A phenylalanine stands out at this site: a large, flat, greasy side chain on a loop of Colipase-like protein 2 from the jerboa *Jaculus jaculus*. The binder is a nanobody, a single antibody domain that reaches its target mainly through three loops, CDR1 to CDR3. No laboratory measurement appears here: the complexes are computed models, and each verdict on binding is a prediction drawn from them. Residues are numbered straight along each chain.

Target sequence: NIGDRCSHHTECLSACCLLDLDRRGAFCSSKAGRGMSCLPQTRAAINFICPCRMGLTCTSKDMICPRRCHLI

Starting nanobody: QVQLQESGGGLVQAGGSLRLSCAASGRASSRRYMAWFRQTPGKEREFVAAIKWSTGNTLYADSVKGRLTISRGNAKNTVSLQMNVLKPDDTAVYYCAADFYSKGDADDYWGQGTQVTVSS

The predicted pose of the binder on its target:
Amino acid sequence: NIGDRCSHHTECLSACCLLDLDRRGAFCSSKAGRGMSCLPQTRAAINFICPCRMGLTCTSKDMICPRRCHLI
Amino acid sequence: QVQLQESGGGLVQAGGSLRLSCAASGRASSRRYMAWFRQTPGKEREFVAAIKWSTGNTLYADSVKGRLTISRGNAKNTVSLQMNVLKPDDTAVYYCAADFYSKGDADDYWGQGTQVTVSS
């Protein structure tokens, strides 16, 4: 259901309900792939960024580097 | 590192008003969205309102449309949430959240929260 309007991440097969103010809504979106910016922990019904795909972990190289998806 | 600080919470009677503010500090190359969420015990944070910094476009949860207004504040890197005609159901901890976006970097930032209590 990628591209479907959502109000909670549980409505999405991808488990990611992403805010998009350009489209004035929130939409089911793909999980982040290797090297992409990512959400380390889902804390809210609607999020700004998606968690990593299965087999990847959302970490940074150090305290100042951005979080990205890396192989486990 | 970006820090967010909420203010303006408190106790108010039903039908009353409050204005919440959120100030962002720290280094960021660009702002994409700033938003308000709220949380009651035992539940995930619920979306309330968001604003896209560059355009001023807003989005509201259906439960708050017409009563709550998000706006960019007068001070740099601030947003406000004007809360009118408050109901007991609006009682929650209100969190400011931001998506600060630099080249190849998107990250979510949250404040500590401010309690809003609406008595009947």

The phenylalanine is target Phe48. In the starting model, binder residues Tyr33, Ala35, Ala97, Asp99 and Asp108 all pack against it. Nearby, target Leu19 and Leu21 extend the greasy surface, while Arg67 adds positive charge and pairs with binder Asp107. On the framework, Glu44 hydrogen-bonds to target His8 and His9. Each mutant below is compared with the parent, the best design so far, which at first is the starting nanobody.

Q: One mutant carries two replacements, Ile51→Asn in CDR2 and Asp108→Leu in CDR3. How does it compare with the parent?

A: It is a poorer predicted binder, so the parent stays. Position 51 only grazes target Leu21 before and after, and Leu108 packs on Phe48 just as Asp108 does. Elsewhere, Tyr33 loses its contact with Leu19 and its hydrogen bond to the backbone of Leu21, and Trp110 loses Ala44. One possible reason is that the mutant gives up a negative charge at position 108, on a loop that faces positive target residues.

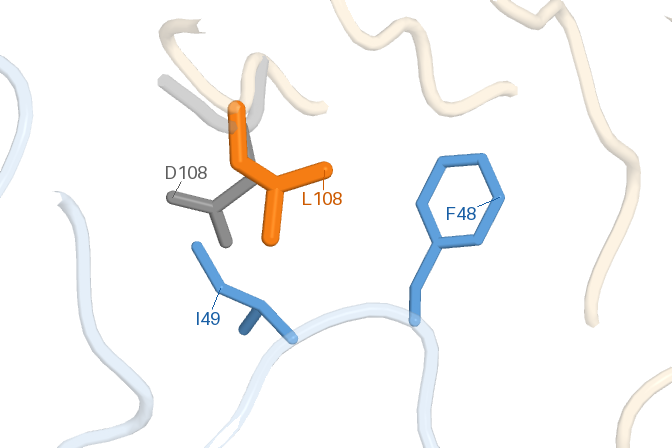
Asp108→Leu near target Phe48 and Ile49, with the old binder laid onto the new pose; the old side chain is gray, the new one orange and the target blue. The close-ups each come from a single predicted structure, whose polar contacts are dashed; the discussion ignores those that don't recur across predictions.

Q: Next come Lys52→Asn in CDR2 and Ala106→Pro in CDR3. Does the pair help or hurt?

A: This mutant is a better predicted binder and becomes the new parent. The contacts don't readily show why. Lys52 packs on Leu21 and Asp22 and forms a salt bridge with Asp22; Asn52 keeps only Leu21. Position 106 touches Ile49 lightly in both models, and Phe37 gains a contact with Ile46. Proline restricts the backbone, so a steadier CDR3 may contribute, but that is an inference.

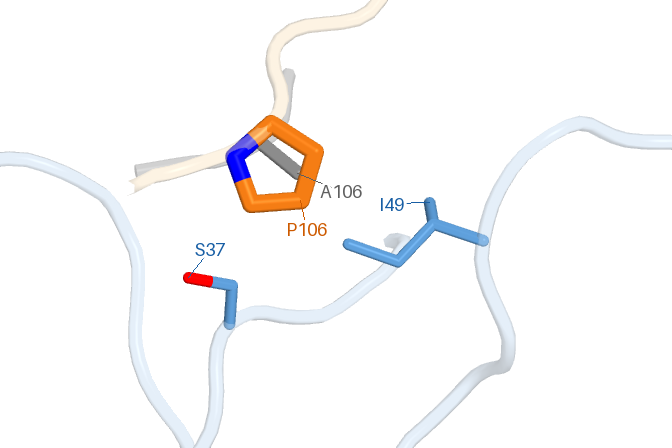
Ala106→Pro beside target Ser37 and Ile49.

Q: The new parent now receives Lys103→Gly and Asp105→Leu, both in CDR3. What is the prediction?

A: The pair is predicted to destabilize the complex strongly, and the parent stays. Position 103 has no steady target contact in either model. Asp105 hydrogen-bonds to target Ser37, whereas Leu105 finds no steady partner. The whole pose also shifts, and Glu44 no longer packs on His9. With so much moving at once, the contacts can't pin the loss on either replacement.

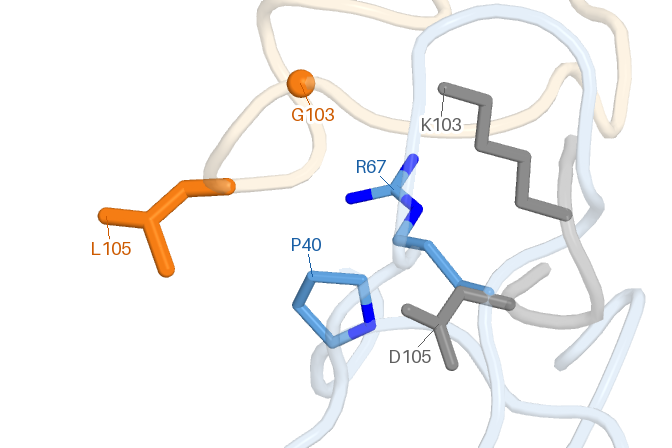
Asp105→Leu and Lys103→Gly with target Pro40 and Arg67, the old binder laid onto the new pose.

Q: Ala98→Phe and Asp108→Val put two greasier side chains into CDR3. Do they pay off near Phe48?

A: They don't: the mutant is predicted to bind much worse, and the parent is kept. Val108 does pack on Phe48 and Ile49, where Asp108 had only glancing contact with Leu39 and Arg67. Phe98, however, engages Phe48 no better than the alanine did. Phe37 loses Ile46 and Glu44 loses His9. Perhaps the much bulkier Phe98 crowds the interface without earning a contact of its own.

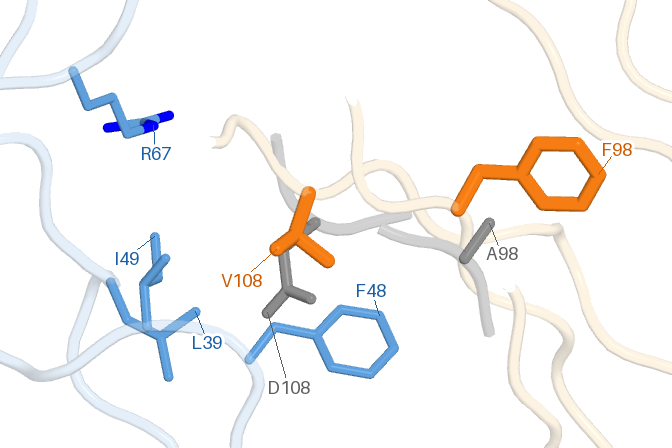
Asp108→Val and Ala98→Phe near target Leu39, Phe48, Ile49 and Arg67.

Q: Three replacements arrive together: Tyr33→Val in CDR1, with Asp99→Val and Lys103→Gly in CDR3. What happens?

A: The trio is predicted to stabilize the complex, and the mutant becomes the parent. Tyr33 packs on Leu19, Asp20, Leu21 and Phe48 and hydrogen-bonds to the backbone of Leu21; Val33 keeps only the packing on Leu21. Position 99 packs on Phe48 throughout, and position 103 still has no steady contact. Phe37 gains Phe48, and Asp108 gains Ile49. A plausible reason is that uncharged Val99 suits greasy Phe48 better than aspartate does, though no mutant tests it alone.

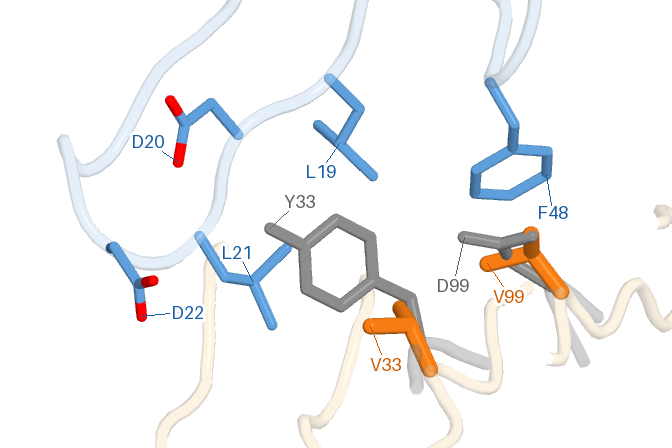
Tyr33→Val and Asp99→Val around target Leu19, Asp20, Leu21, Asp22 and Phe48.

Q: Now Leu59→Gln in CDR2 joins Pro106→Tyr and Asp107→Trp in CDR3. Better or worse than the parent?

A: Much worse, by prediction, and the parent stands. In the parent, Leu59 packs on Arg24 and Gly25, Pro106 packs on Ser37 and Ile49, and Asp107 lies lightly against Ile49 and Pro66. The mutant's model is too uncertain for its new contacts to be read. Two large aromatic side chains side by side in CDR3 may simply be too bulky here.

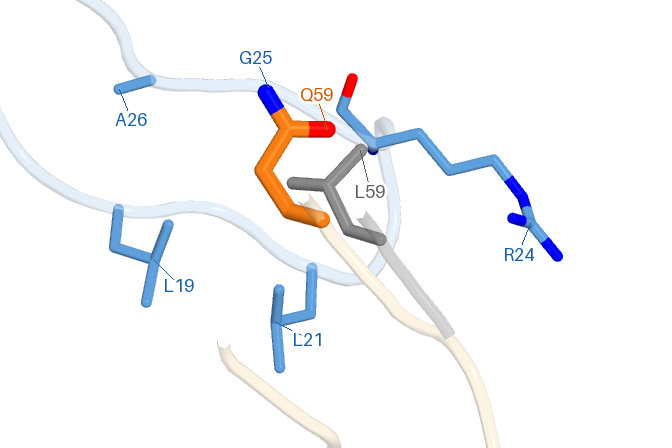
Leu59→Gln near target Leu19, Leu21, Arg24, Gly25 and Ala26.

Q: Ala50→Ile enlarges a CDR2 side chain while Ala97→Gly trims one in CDR3. How does this mutant fare?

A: It is a far poorer predicted binder, and the parent remains. Ala50 packs on target Leu21 and Ala97 on Phe48, but the mutant gives no trustworthy arrangement to compare. Isoleucine is much larger than alanine, so one guess is that it doesn't fit against Leu21. The glycine could matter too.

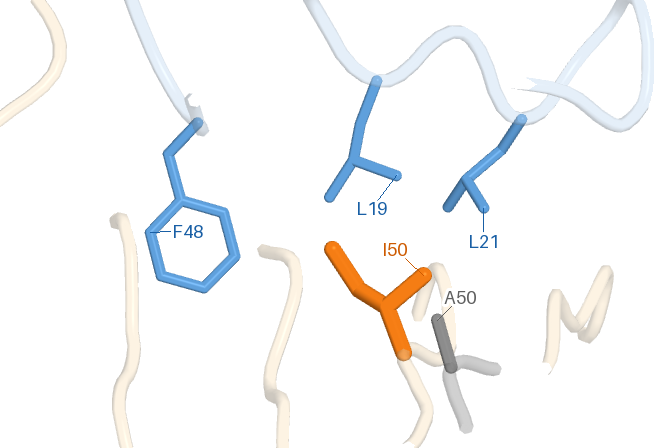
Ala50→Ile near target Leu19, Leu21 and Phe48.

Q: What do Leu59→Tyr in CDR2 and Asp107→Ala in CDR3 do together?

A: Together they are predicted to destabilize the complex by a wide margin, leaving the parent in place. Yet Tyr59 keeps Arg24 and Gly25 and adds Leu19, Ala107 packs on Pro66, and Val33 and Ala35 gain Phe48. On the other side of the ledger, Glu44 loses its hydrogen bond to His9 and its packing on His9 and Ala44. That lost polar contact may outweigh the gains.

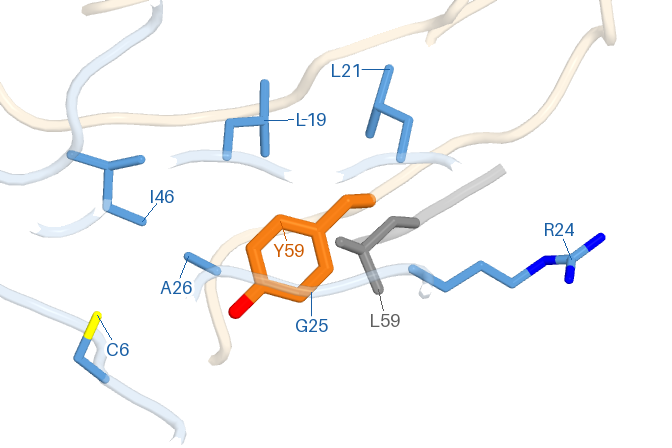
Leu59→Tyr among target residues including Leu19, Leu21, Arg24, Gly25 and Ile46.

Q: Asn57→Phe in CDR2 and Asp107→Trp in CDR3 both introduce large aromatics. Is the mutant an improvement?

A: No, it is predicted to bind far worse than the parent, which is retained. Asn57 only brushes Leu21 in the parent, and Asp107 only brushes Ile49 and Pro66. The mutant's pose can't be trusted, so its contacts explain nothing directly. Excess bulk is the simplest suspicion.

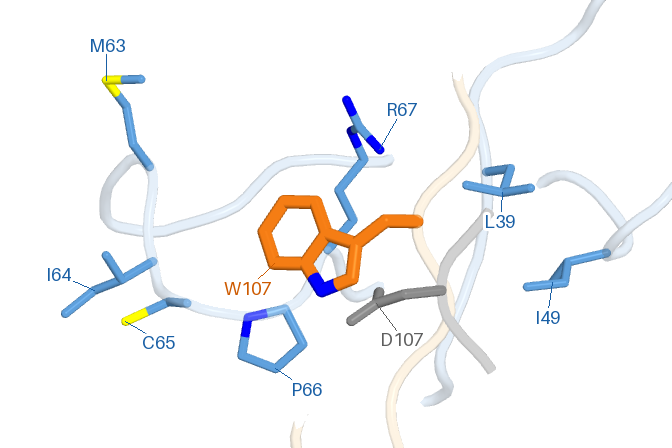
Asp107→Trp near target Ile49, Ile64, Pro66 and Arg67.

Q: Arg32→Tyr changes CDR1, and Asp107→Glu lengthens an acid in CDR3. Does the parent give way?

A: The parent holds, since the mutant is a poorer predicted binder. Position 32 has no steady target contact before or after. Glu107 packs on Pro66, which Asp107 barely meets, and Asp108 gains Phe48, but Glu44 stops packing on His9. Glutamate keeps the negative charge, so its extra length may be what fits badly.

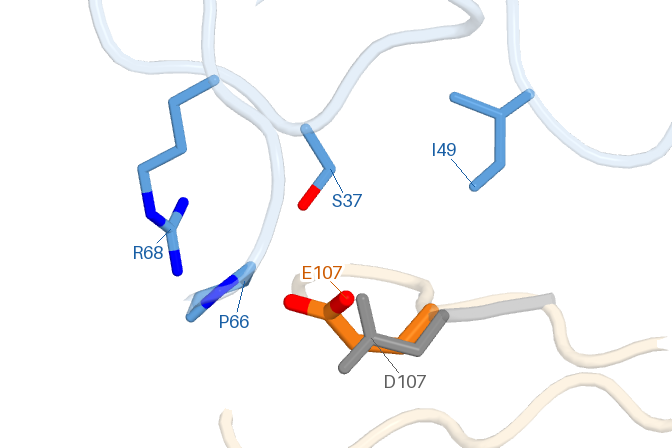
Asp107→Glu near target Ser37, Ile49, Pro66 and Arg68.

Q: Three neighbors in CDR3 change at once: Pro106→Glu, Asp107→His and Asp108→Arg. What is predicted?

A: This mutant is predicted to bind much worse, and the parent is unchanged. In the parent, Pro106 packs on Ser37 and Ile49, while Asp108 packs on Ile49 and forms a salt bridge with target Arg67. No reliable pose shows what replaces them. Arg108 would bring positive charge towards positive Arg67, so repulsion is a reasonable inference.

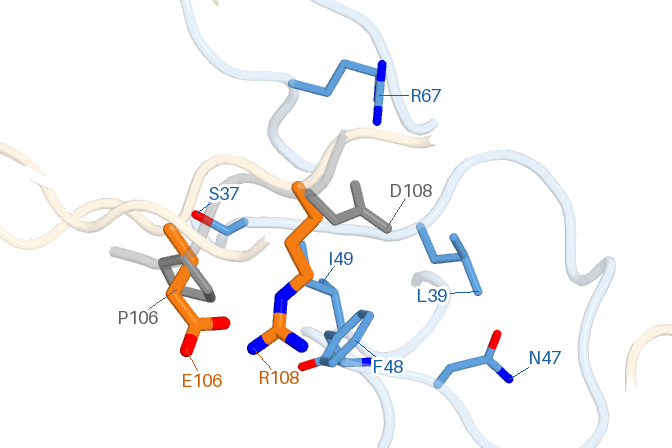
Asp108→Arg and Pro106→Glu near target Ser37, Phe48, Ile49 and Arg67, with the variant laid onto the earlier design's pose.

Q: Ala28→Thr and Arg31→Leu alter CDR1, and Asp105→Leu alters CDR3. What is the effect on this parent?

A: The mutant is a better predicted binder and takes over as parent. Positions 28 and 31 make no steady target contact in either model. Asp105 gives up a salt bridge with target Arg68, and Leu105 packs on Met36 and Arg68 instead. Greasy leucine suits greasy Met36, which may explain the gain. The same leucine did badly earlier, but in a different parent and a shifted pose, so context matters.

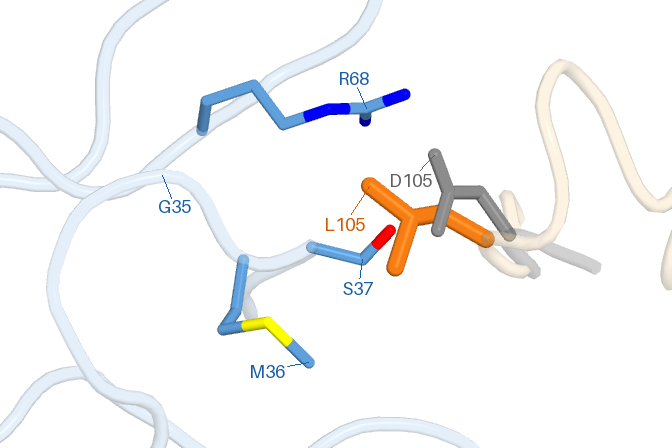
Asp105→Leu near target Gly35, Met36, Ser37 and Arg68.

Q: Asp107→Ser and Asp108→Ser replace two CDR3 acids with small polar residues. Can serine stand in?

A: Apparently not; the pair is predicted to destabilize the complex severely, and the parent stays. Asp107 forms a salt bridge with Arg68, and Asp108 forms one with Arg67. Both serines make only slight contacts. Asn52 gains a hydrogen bond to Asp22, but Leu105 loses Met36 and Pro106 loses its packing on Ser37. The likely reason is that serine has no charge with which to pair the arginines.

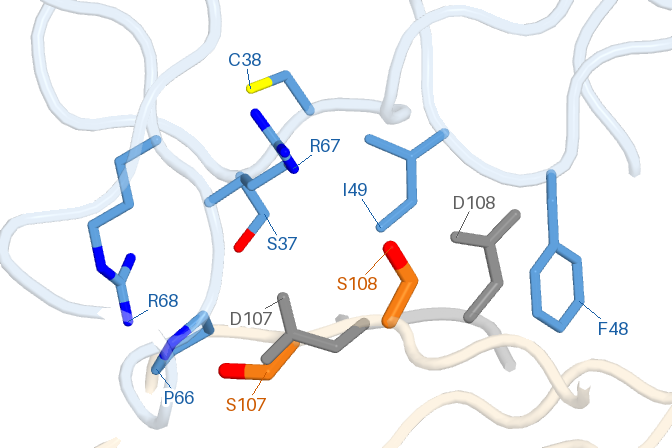
Asp107→Ser and Asp108→Ser near target Ile49, Pro66, Arg67 and Arg68.

Q: Tyr101→Arg and Ser102→Arg add two positive charges to CDR3. Does the prediction move?

A: Hardly: the mutant is predicted to bind about as well as the parent, which is kept. Position 101 has no steady target contact, and position 102 only skims Arg68, whichever residues are present. Side chains this loosely engaged probably have little influence.

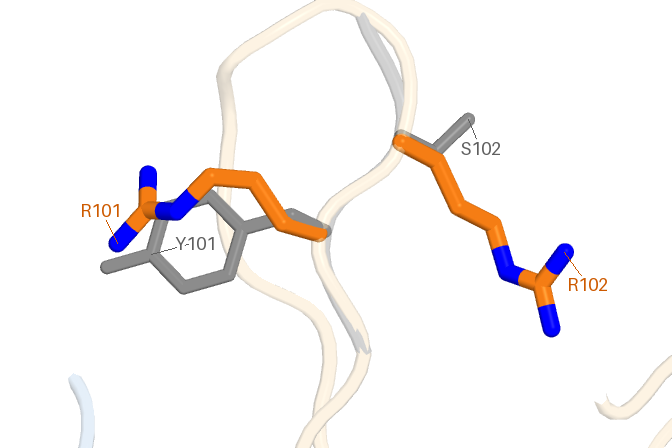
Ser102→Arg and Tyr101→Arg, with no target residue close enough to be drawn.

Q: Ile51→Leu in CDR2 is combined with Leu105→Tyr and Asp108→Gly in CDR3. What follows?

A: A much poorer predicted binder follows, so the parent is not replaced. Position 51 still only grazes Leu21. Tyr105 packs on Arg68 but loses Met36, and Gly108 loses the salt bridge with Arg67. Val33 and Ala35 gain Phe48, without rescuing the prediction. Glycine has no side chain to carry a charge, which probably costs most, though the three changes aren't separated.

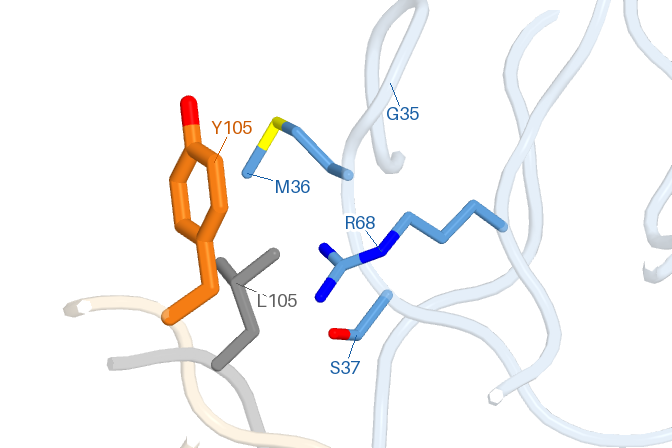
Leu105→Tyr near target Gly35, Met36, Ser37 and Arg68.

Q: Consider Asn57→Phe in CDR2 with Leu105→Ser and Asp108→Glu in CDR3. Do the new contacts help?

A: New contacts form, yet the mutant is predicted to bind far worse, and the parent stays. Phe57 packs on Arg24, and Ser105 hydrogen-bonds to Ser37 and Arg68. Glu108 packs on Phe48 but loses Ile49 and the salt bridge with Arg67. The backbone of Thr58 also loses its hydrogen bond to Arg24. Glutamate is charged like aspartate, so its extra length may be what upsets the pairing.

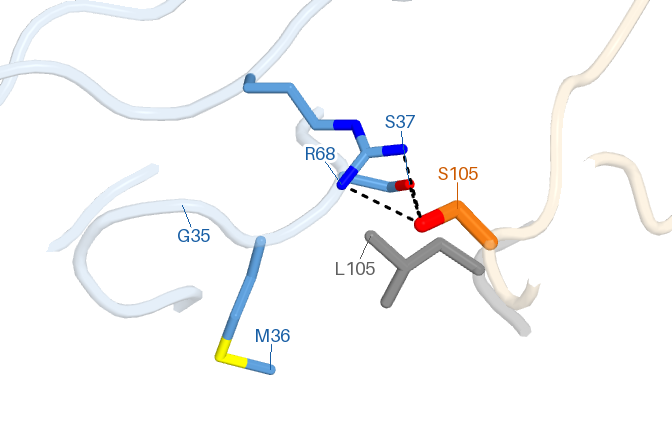
Leu105→Ser near target Gly35, Met36, Ser37 and Arg68.

Q: Three valines go in: Ala50→Val and Thr58→Val in CDR2, and Leu105→Val in CDR3. Is this mild-looking set tolerated?

A: It is predicted to destabilize the complex strongly, and the parent is retained. There, Ala50 packs on Leu21, the backbone of Thr58 hydrogen-bonds to Arg24, and Leu105 packs on Met36 and Arg68. The mutant's pose is too doubtful to show what survives. Valine is bulkier than alanine, so crowding at position 50 is one possible cause.

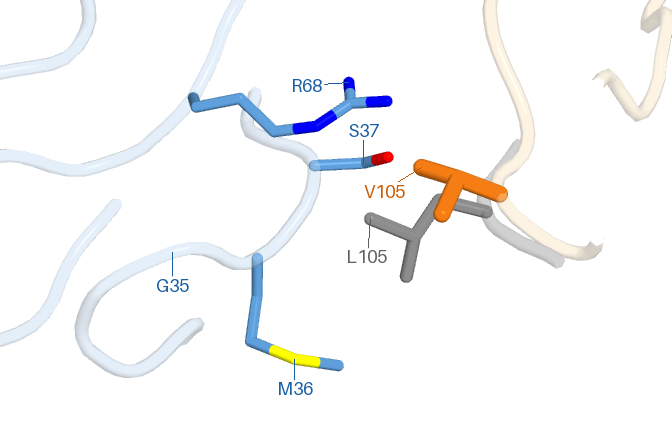
Leu105→Val near target Gly35, Met36, Ser37 and Arg68, with the variant laid onto the earlier design's pose.

Q: Ser29→Asp in CDR1 accompanies Pro106→Leu and Asp108→Pro in CDR3. Where does that leave the mutant?

A: It is a far poorer predicted binder than the parent, which stays. Position 29 has no steady contact. The backbone of residue 106 keeps its hydrogen bond to Ser37, but Leu106 loses the packing on Ser37 and Ile49. Pro108 packs on Leu39 and Ile49 without the salt bridge to Arg67. An uncharged proline can't replace that pairing, which is the likeliest reason.

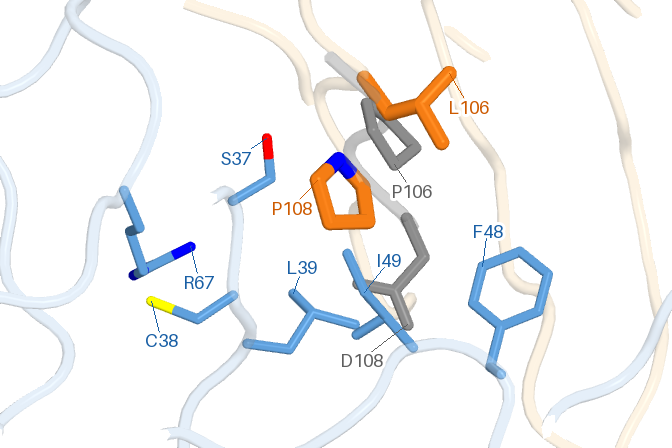
Asp108→Pro and Pro106→Leu near target Ser37, Leu39, Phe48, Ile49 and Arg67.

Q: Pro106→Leu appears again, now with Asp107→Glu. Does the gentler partner change the verdict?

A: The mutant is still predicted to bind worse, so the parent is kept. Leu106 retains the backbone hydrogen bond to Ser37 and the packing on Ile49, but not the packing on Ser37. Glu107 packs on Pro66 and loses the salt bridge with Arg68. Leu105 gains Ser37 and Pro66, while Asp108 loses Ile49. The longer acid may not sit well enough to hold Arg68.

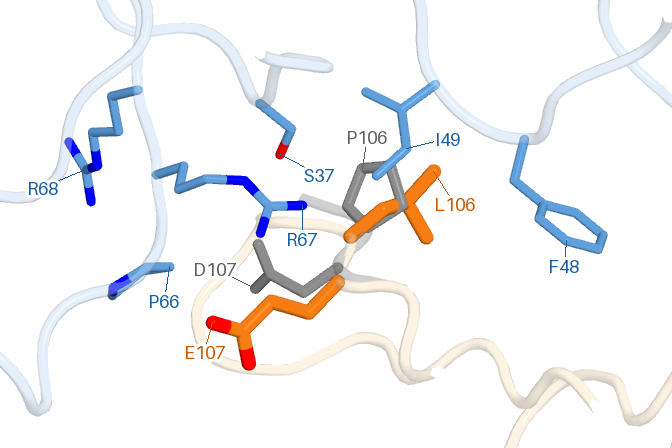
Asp107→Glu and Pro106→Leu near target Ser37, Ile49, Pro66, Arg67 and Arg68.

Q: Which design is the overall best, and how far has it come?

A: It is the parent created by Ala28→Thr, Arg31→Leu and Asp105→Leu, which also carries the replacements from the two earlier improvements. It is a far better predicted binder than the starting nanobody.

Best design: QVQLQESGGGLVQAGGSLRLSCAASGRTSSLRVMAWFRQTPGKEREFVAAINWSTGNTLYADSVKGRLTISRGNAKNTVSLQMNVLKPDDTAVYYCAAVFYSGGLPDDYWGQGTQVTVSS

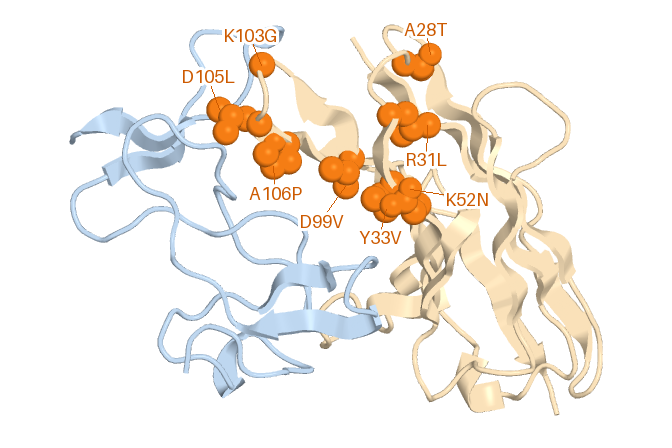
The whole final complex, with the target pale blue, the binder pale orange and the side chains that differ from the start shown as orange spheres.

Q: What does this target want from a binder?

A: The predictions favor a CDR3 that joins greasy packing to negative charge. Asp107 and Asp108 pair with target Arg68 and Arg67, and every mutant that replaces either one is predicted to bind worse, even with glutamate. Those replacements always came in company, so their separate costs are unknown. Val99 and Ala97 cover Phe48, Leu105 meets Met36, and Pro106 packs on Ser37 and Ile49; tyrosine, serine or valine at 105, and tyrosine, glutamate or leucine at 106, appear only in poorer mutants.

In CDR2, the predictions favor a small alanine at position 50 against Leu21 and a leucine at 59 over Leu19, Arg24 and Gly25. On the framework, Glu44 holds His8 and His9, and Phe37 and Phe47 add greasy contacts; none of these three was varied. What to avoid is bulk at position 50, large aromatics at 107, and the loss or reversal of charge at 107 and 108. Positions 101 and 102 seem to matter little.